The target is prephenate dehydrogenase from Ignavibacteria.

Target sequence: MSSVLFGYGRFGRLFVKHFGAELALKVLDKNAAVPAELKVRDYSELREAEYIFFAVPISGLEPLLMEIQQYISGSAVLADVCSVKEYPLEVMKKYFPRNEIIGTHPLFGPDSTADGLAGRQMVMTPSAQTPAYIQLSSIFRSAGLEIITMTAEEHDRQMAWTLCLTQFIGRGLGSLPLPRNSIGTRGYFDLLDIVTRSNADTMQLYIDMNKYNRFAGEMRESVIKGLADIHKQL

Starting minibinder: MDRFPDDDPDLNEFAREFFREAEAIRREHPGAPRDVLKTAFAVLYLRLARKHGSSRRRNFAVFIRYMRWLARQ

Predicted structure:
Amino acid sequence: MSSVLFGYGRFGRLFVKHFGAELALKVLDKNAAVPAELKVRDYSELREAEYIFFAVPISGLEPLLMEIQQYISGSAVLADVCSVKEYPLEVMKKYFPRNEIIGTHPLFGPDSTADGLAGRQMVMTPSAQTPAYIQLSSIFRSAGLEIITMTAEEHDRQMAWTLCLTQFIGRGLGSLPLPRNSIGTRGYFDLLDIVTRSNADTMQLYIDMNKYNRFAGEMRESVIKGLADIHKQL
Amino acid sequence: MDRFPDDDPDLNEFAREFFREAEAIRREHPGAPRDVLKTAFAVLYLRLARKHGSSRRRNFAVFIRYMRWLARQ
């Protein structure tokens, strides 16, 4: 019995490193070189996959699902690793309405896991407590992850006001000539840390999170209004 | 909830991992239906049997021992 991972980028390599053996992963990537022992030779091998994971950019997810639709068994469990949950679940359900779909969001990446996964968080958005969900959560927990279960809507609402907010502020502040060799408070240096961490991600990742999270626009408008209101009082 | 007694010094790696993971599943999914849990433990057995490559007969006996204990809870 085998599982398949689409995407062998930075996160895909991390996923294989930690879960490749437990999930018996084979890998498919159109652009990156995949080691021969991991490689899926063609789409016909997808028919026997127990789990199929999507570690592709969110903008590439729907085209991929269209391309592979005819090769996926109705018994396969589909999972993504996107930083947004409503949209990936929606498109996977559109193309695979009879398959079990489990949303995941690893709250970690290659830059933050040099020492392993212990204490890092994984959000999971199952539709029900199924045997597949229990198995995946067990595998992830065995790697030291804390599993946080919620709905896709709740995930995206919270992420809009946490990750998206932090990136919005950090990207906005990053456009300003902030002093670095001056006196400052702990609060100021904390803001500089936010700017640094926010700019470590690509602009494309930032744009994609905001494009596909339907709560992000409301968050940005609320922040702008709050700042404008305070400005007017001064 | 009573813990499975796993203090047998002769347990192989399969048995130690199976009991640990099965007990973790019960703890983390207290509301899961009984038939869902039984299926999840069968899936766990199959995954760990593949992983460890130990004797199929011994591994199945470990699985059955746990399932019999669970039935008495």

Every structure described here, and every gain or loss in binding, is a computational estimate rather than a measurement.

## Candidate 1: A40I+R50Q

In the binder's second helix, A40 rested against target I134, and R50 hydrogen-bonded to the backbone of target M1. A40I+R50Q pushed predicted binding sharply downward, and the variant could not be placed with confidence. Isoleucine may have crowded a space suited to alanine, or glutamine may have fallen short of arginine's reach.

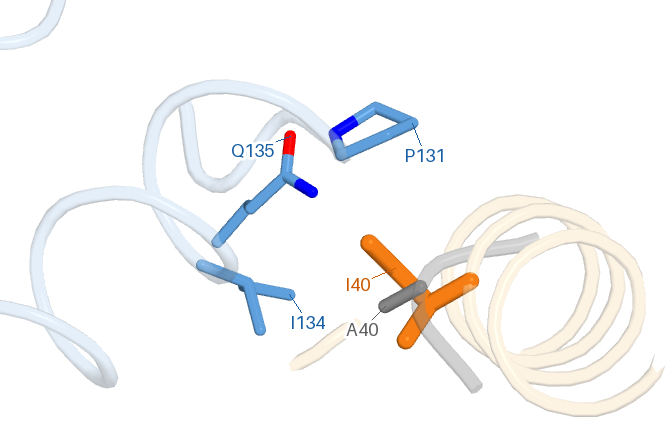
A40I beside target P131, I134 and Q135, with the old side chain in gray, the new one in orange and target residues in blue. Dashes in these pictures mark polar contacts in a single prediction; the text follows the consensus of the predictions, so the two can differ.

## Candidate 2: V43H+R50G

Binder V43, also in the second helix, lay against target Q135 and was replaced together with R50. The modelled complex was far weaker than with the current lead, still the starting design, and had no reliable geometry. Histidine may have fitted poorly, while glycine removed the arginine side chain and could have loosened the helix.

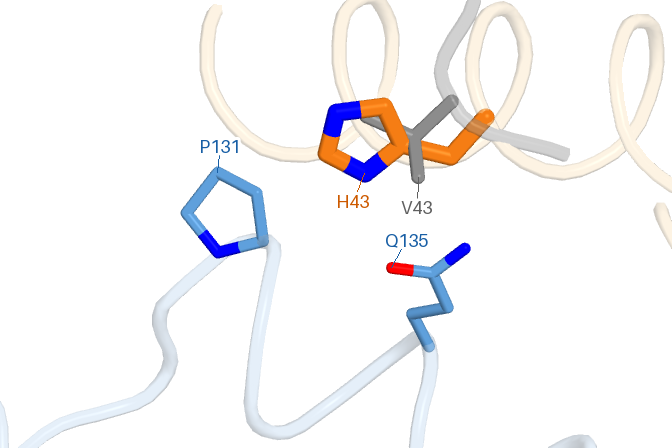
V43H with target P131 and Q135.

## Candidate 3: I25L

I25, in the binder's first helix, was seated against target I134 and S138. Per the model, I25L probably impaired recognition severely, leaving no convincing arrangement of the complex. Leucine is similar in size and hydrophobicity, so isoleucine's branched shape near the backbone likely mattered.

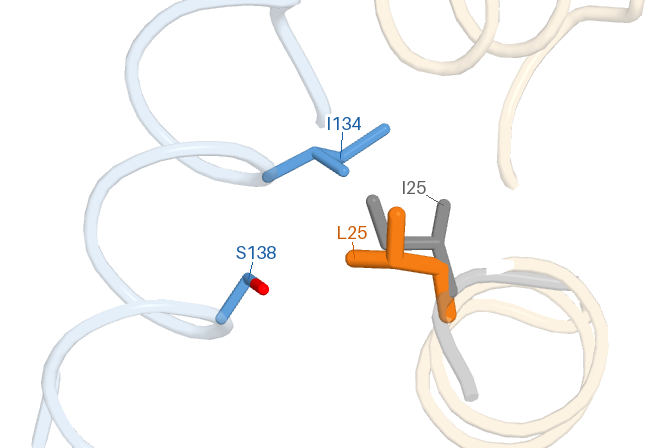
I25L with target I134 and S138.

## Candidate 4: E21T+H29N

Binder E21, in the first helix, hydrogen-bonded to target S138 and S142. H29, in the following loop, hydrogen-bonded to target Q129 and S137 and leaned on Y133 and I134. With the current lead as the baseline, E21T+H29N raised predicted affinity, and it became the new lead.

T21 only grazed S138, while N29 kept the Q129 bond and the I134 contact. These reduced contacts did not explain the gain, and neither substitution could be credited alone.

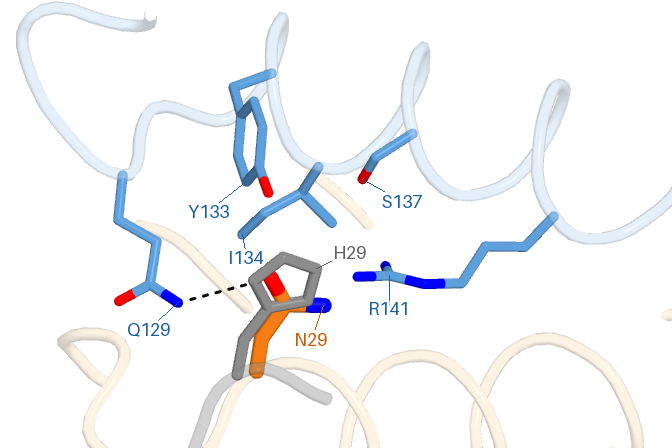
H29N with target Q129, Y133, I134, S137 and R141.

## Candidate 5: A32N+L37W

Binder A32, in the loop, brushed target Q129 and I134, and L37, in the second helix, just reached I134. A32N+L37W drove expected binding steeply down, and no dependable complex emerged. Both side chains grew, so there may have been little spare room near I134.

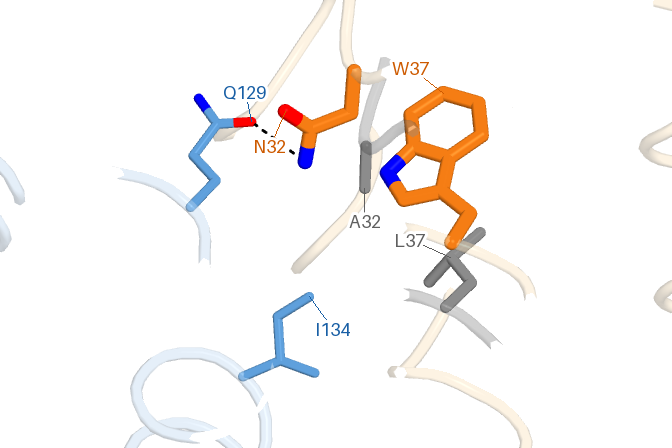
A32N and L37W with target Q129 and I134.

## Candidate 6: E28K+V36E

Binder E28, late in the first helix, lay along target R141 and formed a salt bridge with it. V36, in the second helix, covered target T130 and P131. The variant was predicted to bind far less tightly than the current lead, in an uncertain orientation. Lysine could have repelled R141, and glutamate would have put a charge on a largely nonpolar contact.

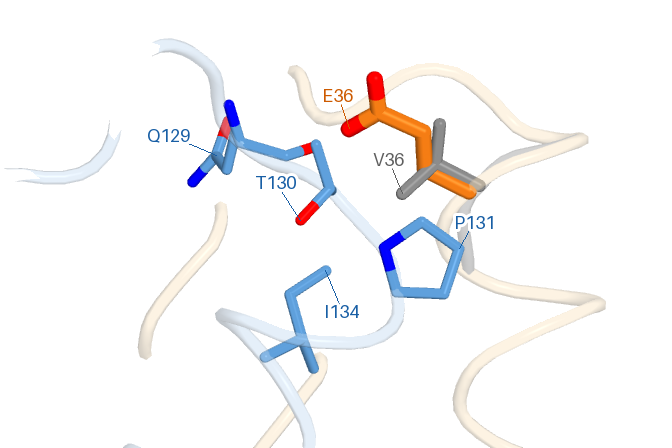
V36E, laid onto the earlier design's pose, with target Q129, T130, P131 and I134.

## Candidate 7: V43L

This candidate changed only binder V43, whose partner was target Q135. According to the model, V43L probably enhanced recognition greatly, and it was carried forward. L43 kept Q135 and also reached target P131. The longer hydrophobic side chain likely filled space beside the proline ring, and leucine generally suits a helix better than valine does.

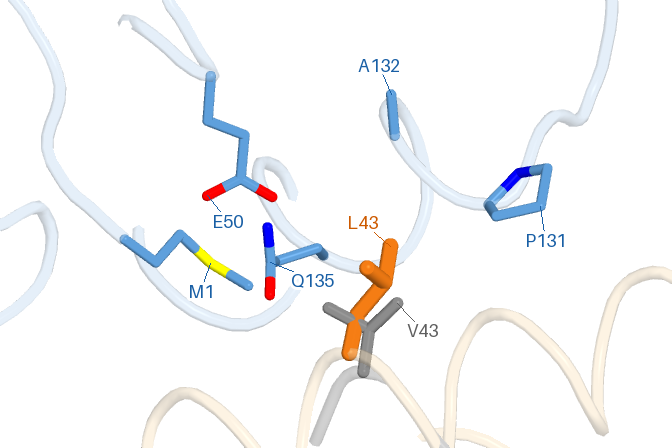
V43L with target M1, E50, P131, A132 and Q135.

## Candidate 8: R47P+K51R

Binder R47 and K51, farther along the second helix, both formed salt bridges with target E22, and R47 also lay against I139. Relative to the current lead, R47P+K51R greatly lowered computed affinity, with no trustworthy placement. Proline was the likelier cause, since it removes the charge and disrupts helices, but K51R was never tested alone.

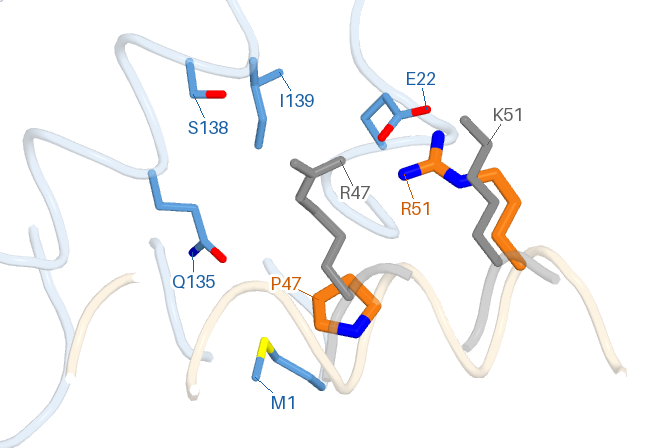
R47P and K51R, laid onto the earlier design's pose, with target M1, E22, Q135, S138 and I139.

## Candidate 9: N29W+T39F

Binder N29 hydrogen-bonded to target Q129 and touched I134, while T39, in the second helix, sat against target P131. N29W+T39F sent predicted binding far lower, and the binder's position was left unresolved. Either aromatic ring may have been too large for a site that had held a compact residue.

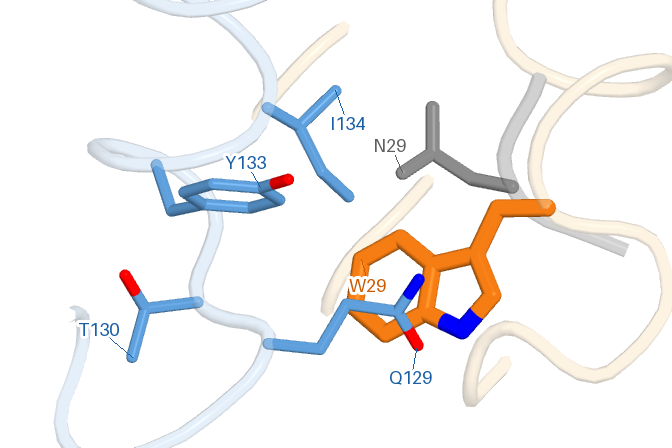
N29W, laid onto the earlier design's pose, with target Q129, T130, Y133 and I134.

## Candidate 10: E28D+L46R

Binder E28 was salt-bridged to target R141, whereas L46, in the second helix, had no consistent partner on the target. The modelled complex with E28D+L46R was tighter than with the current lead, and both substitutions were kept.

D28 still lay against R141 but lost the salt bridge, and R46 made glancing contact with target E50. Attraction between R46 and that glutamate may have helped, though so light a contact gave only a weak explanation.

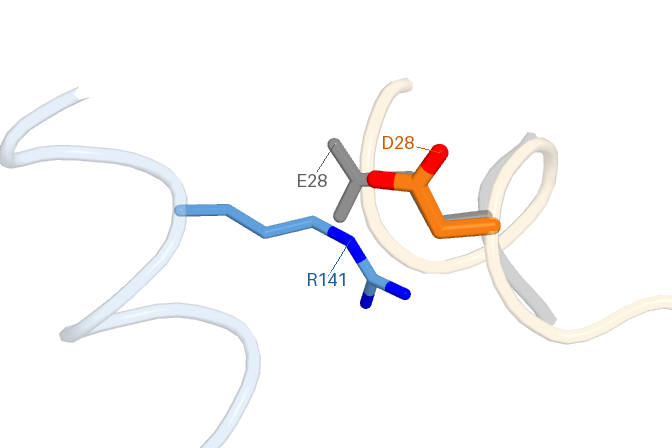
E28D with target R141.

## Candidate 11: N29D+K51L

In the current lead, binder N29 rested on target I134, and K51 paired with target E22. The model indicated that N29D+K51L probably damaged recognition badly, and it offered no credible complex. Leucine could not form the salt bridge, and aspartate brought a charge next to hydrophobic I134. Either could have accounted for the loss.

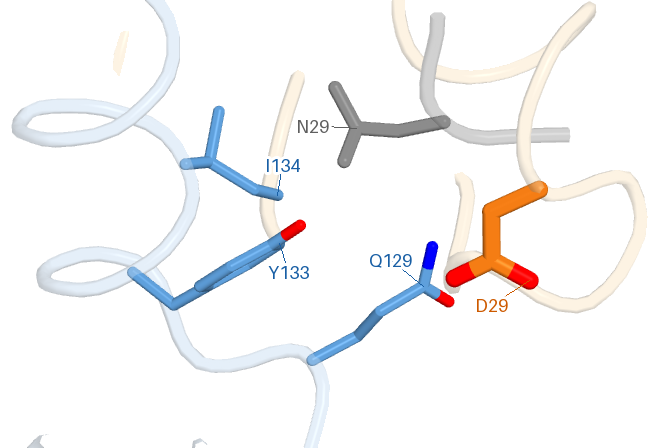
N29D, laid onto the earlier design's pose, with target Q129, Y133 and I134.

## Candidate 12: L43V+R46A

Binder L43 spanned target P131 and Q135, and R46 skimmed target E50. Against the current lead, L43V+R46A lowered predicted affinity. V43 retained only Q135, and A46 made no lasting contact. Losing P131 mirrored candidate 7 and probably contributed, while the share due to R46A remained unknown.

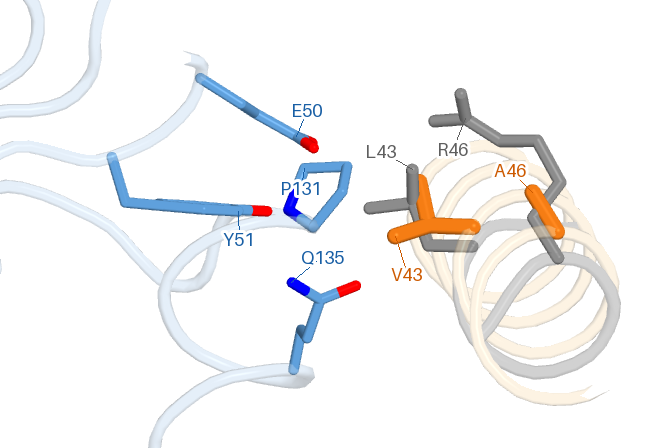
L43V and R46A with target E50, Y51, P131 and Q135.

## Candidate 13: L43E+R50K

Binder L43, against target P131 and Q135, was replaced along with R50, which now hydrogen-bonded to the backbone of target E22. L43E+R50K moved computed binding downward. E43 only brushed target Y51, P131, A132 and Q135, and K50 lost the backbone bond and merely grazed target M1. Looser packing, the missing bond or both likely caused the decline.

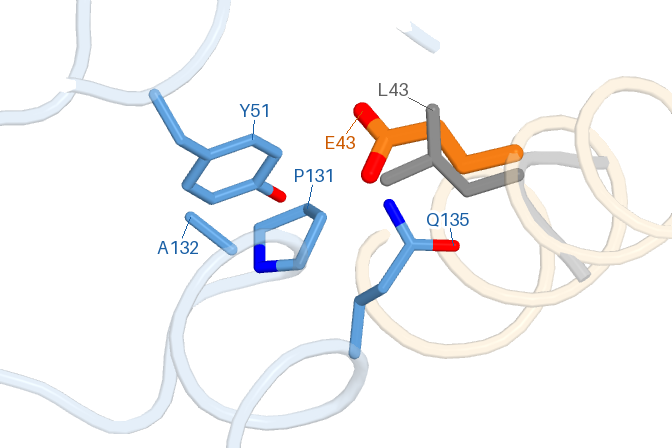
L43E with target Y51, P131, A132 and Q135.

## Candidate 14: A40F+K51Y

Binder A40 was tucked against target P131 and I134, and K51 was salt-bridged to target E22. The variant was expected to bind much more weakly than the current lead, and its docking was unreliable. Phenylalanine may have overfilled the site, as isoleucine may have in candidate 1, while tyrosine gave up the charge facing E22.

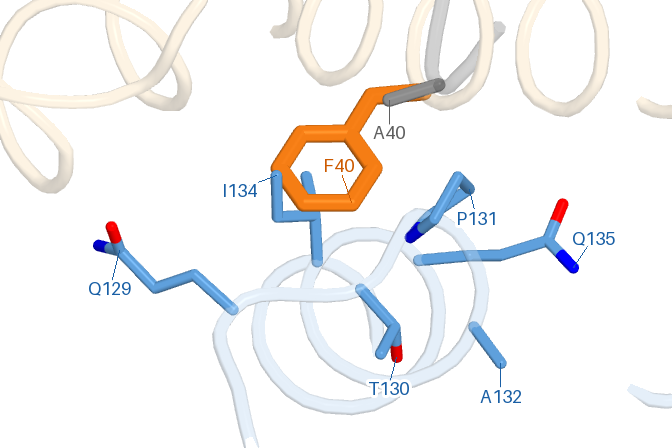
A40F, laid onto the earlier design's pose, with target Q129, T130, P131, A132, I134 and Q135.

## Candidate 15: D28K+L43K

Binder D28 lay against target R141, and L43 against target P131 and Q135. In the model, D28K+L43K probably weakened recognition drastically, and no well-defined complex formed. As in candidate 6, lysine at position 28 could have repelled R141. The other lysine put a charge where hydrophobic leucine had fitted.

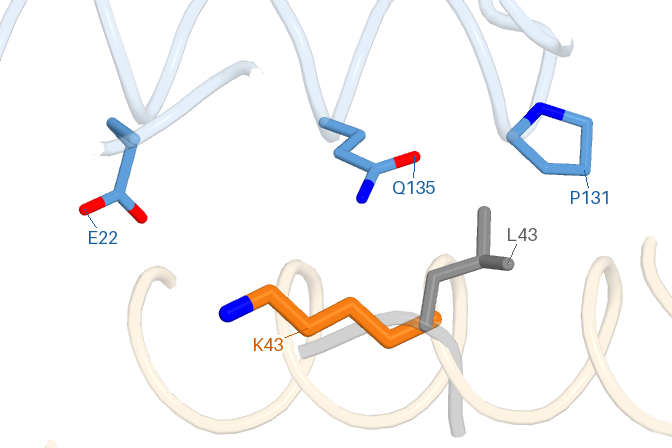
L43K with target E22, P131 and Q135.

## Candidate 16: A32Y+R47H

Binder A32 lightly touched target Q129 and I134, while R47 lay against target M1 and I139 and formed a salt bridge with E22. Compared with the current lead, A32Y+R47H cut predicted affinity sharply and left the binding mode in doubt. Histidine, shorter and mostly neutral, probably could not replace arginine, and tyrosine may have crowded the loop.

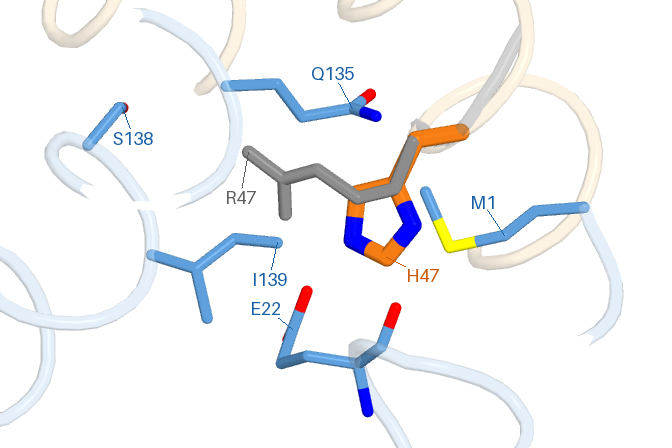
R47H, laid onto the earlier design's pose, with target M1, E22, Q135, S138 and I139.

## The final design

The best design was candidate 10, carrying E21T+E28D+H29N+V43L+L46R. It was predicted to bind far better than the starting design, with a confidently modelled interface.

Final sequence: MDRFPDDDPDLNEFAREFFRTAEAIRRDNPGAPRDVLKTAFALLYRRLARKHGSSRRRNFAVFIRYMRWLARQ

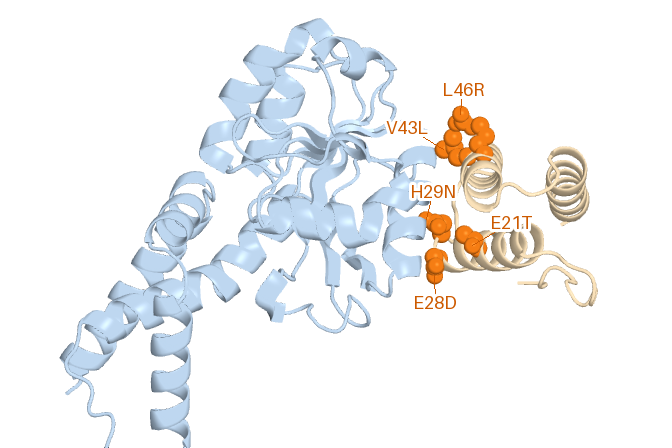
The whole final complex, with the target in pale blue, the binder in pale orange and side chains that differ from the start as orange spheres.

## What the predictions favor

The predictions favored closely fitted side chains along the target helix bearing P131, I134, Q135 and S138. The clearest evidence, from single substitutions, supported leucine over valine at binder position 43 and isoleucine over leucine at 25. Binder V36, T39 and A40 completed this surface, with N29 against target I134.

Charge appeared to matter on either side. Binder R47 and K51 formed salt bridges with target E22, and R50 bonded to its backbone. An acidic residue at binder position 28 suited target R141, even without a salt bridge. Binder T21 and R46 arrived in favorable pairs but contributed little direct contact, and binder E17, close to the like-charged target E22, was never varied.

The predictions argued against bulkier residues at binder positions 29, 32, 37, 39 and 40, charges at 29, 36 or 43, lysine at 28, and replacing R47, R50 or K51. Each of these warnings came from paired substitutions, so none was established for one position alone.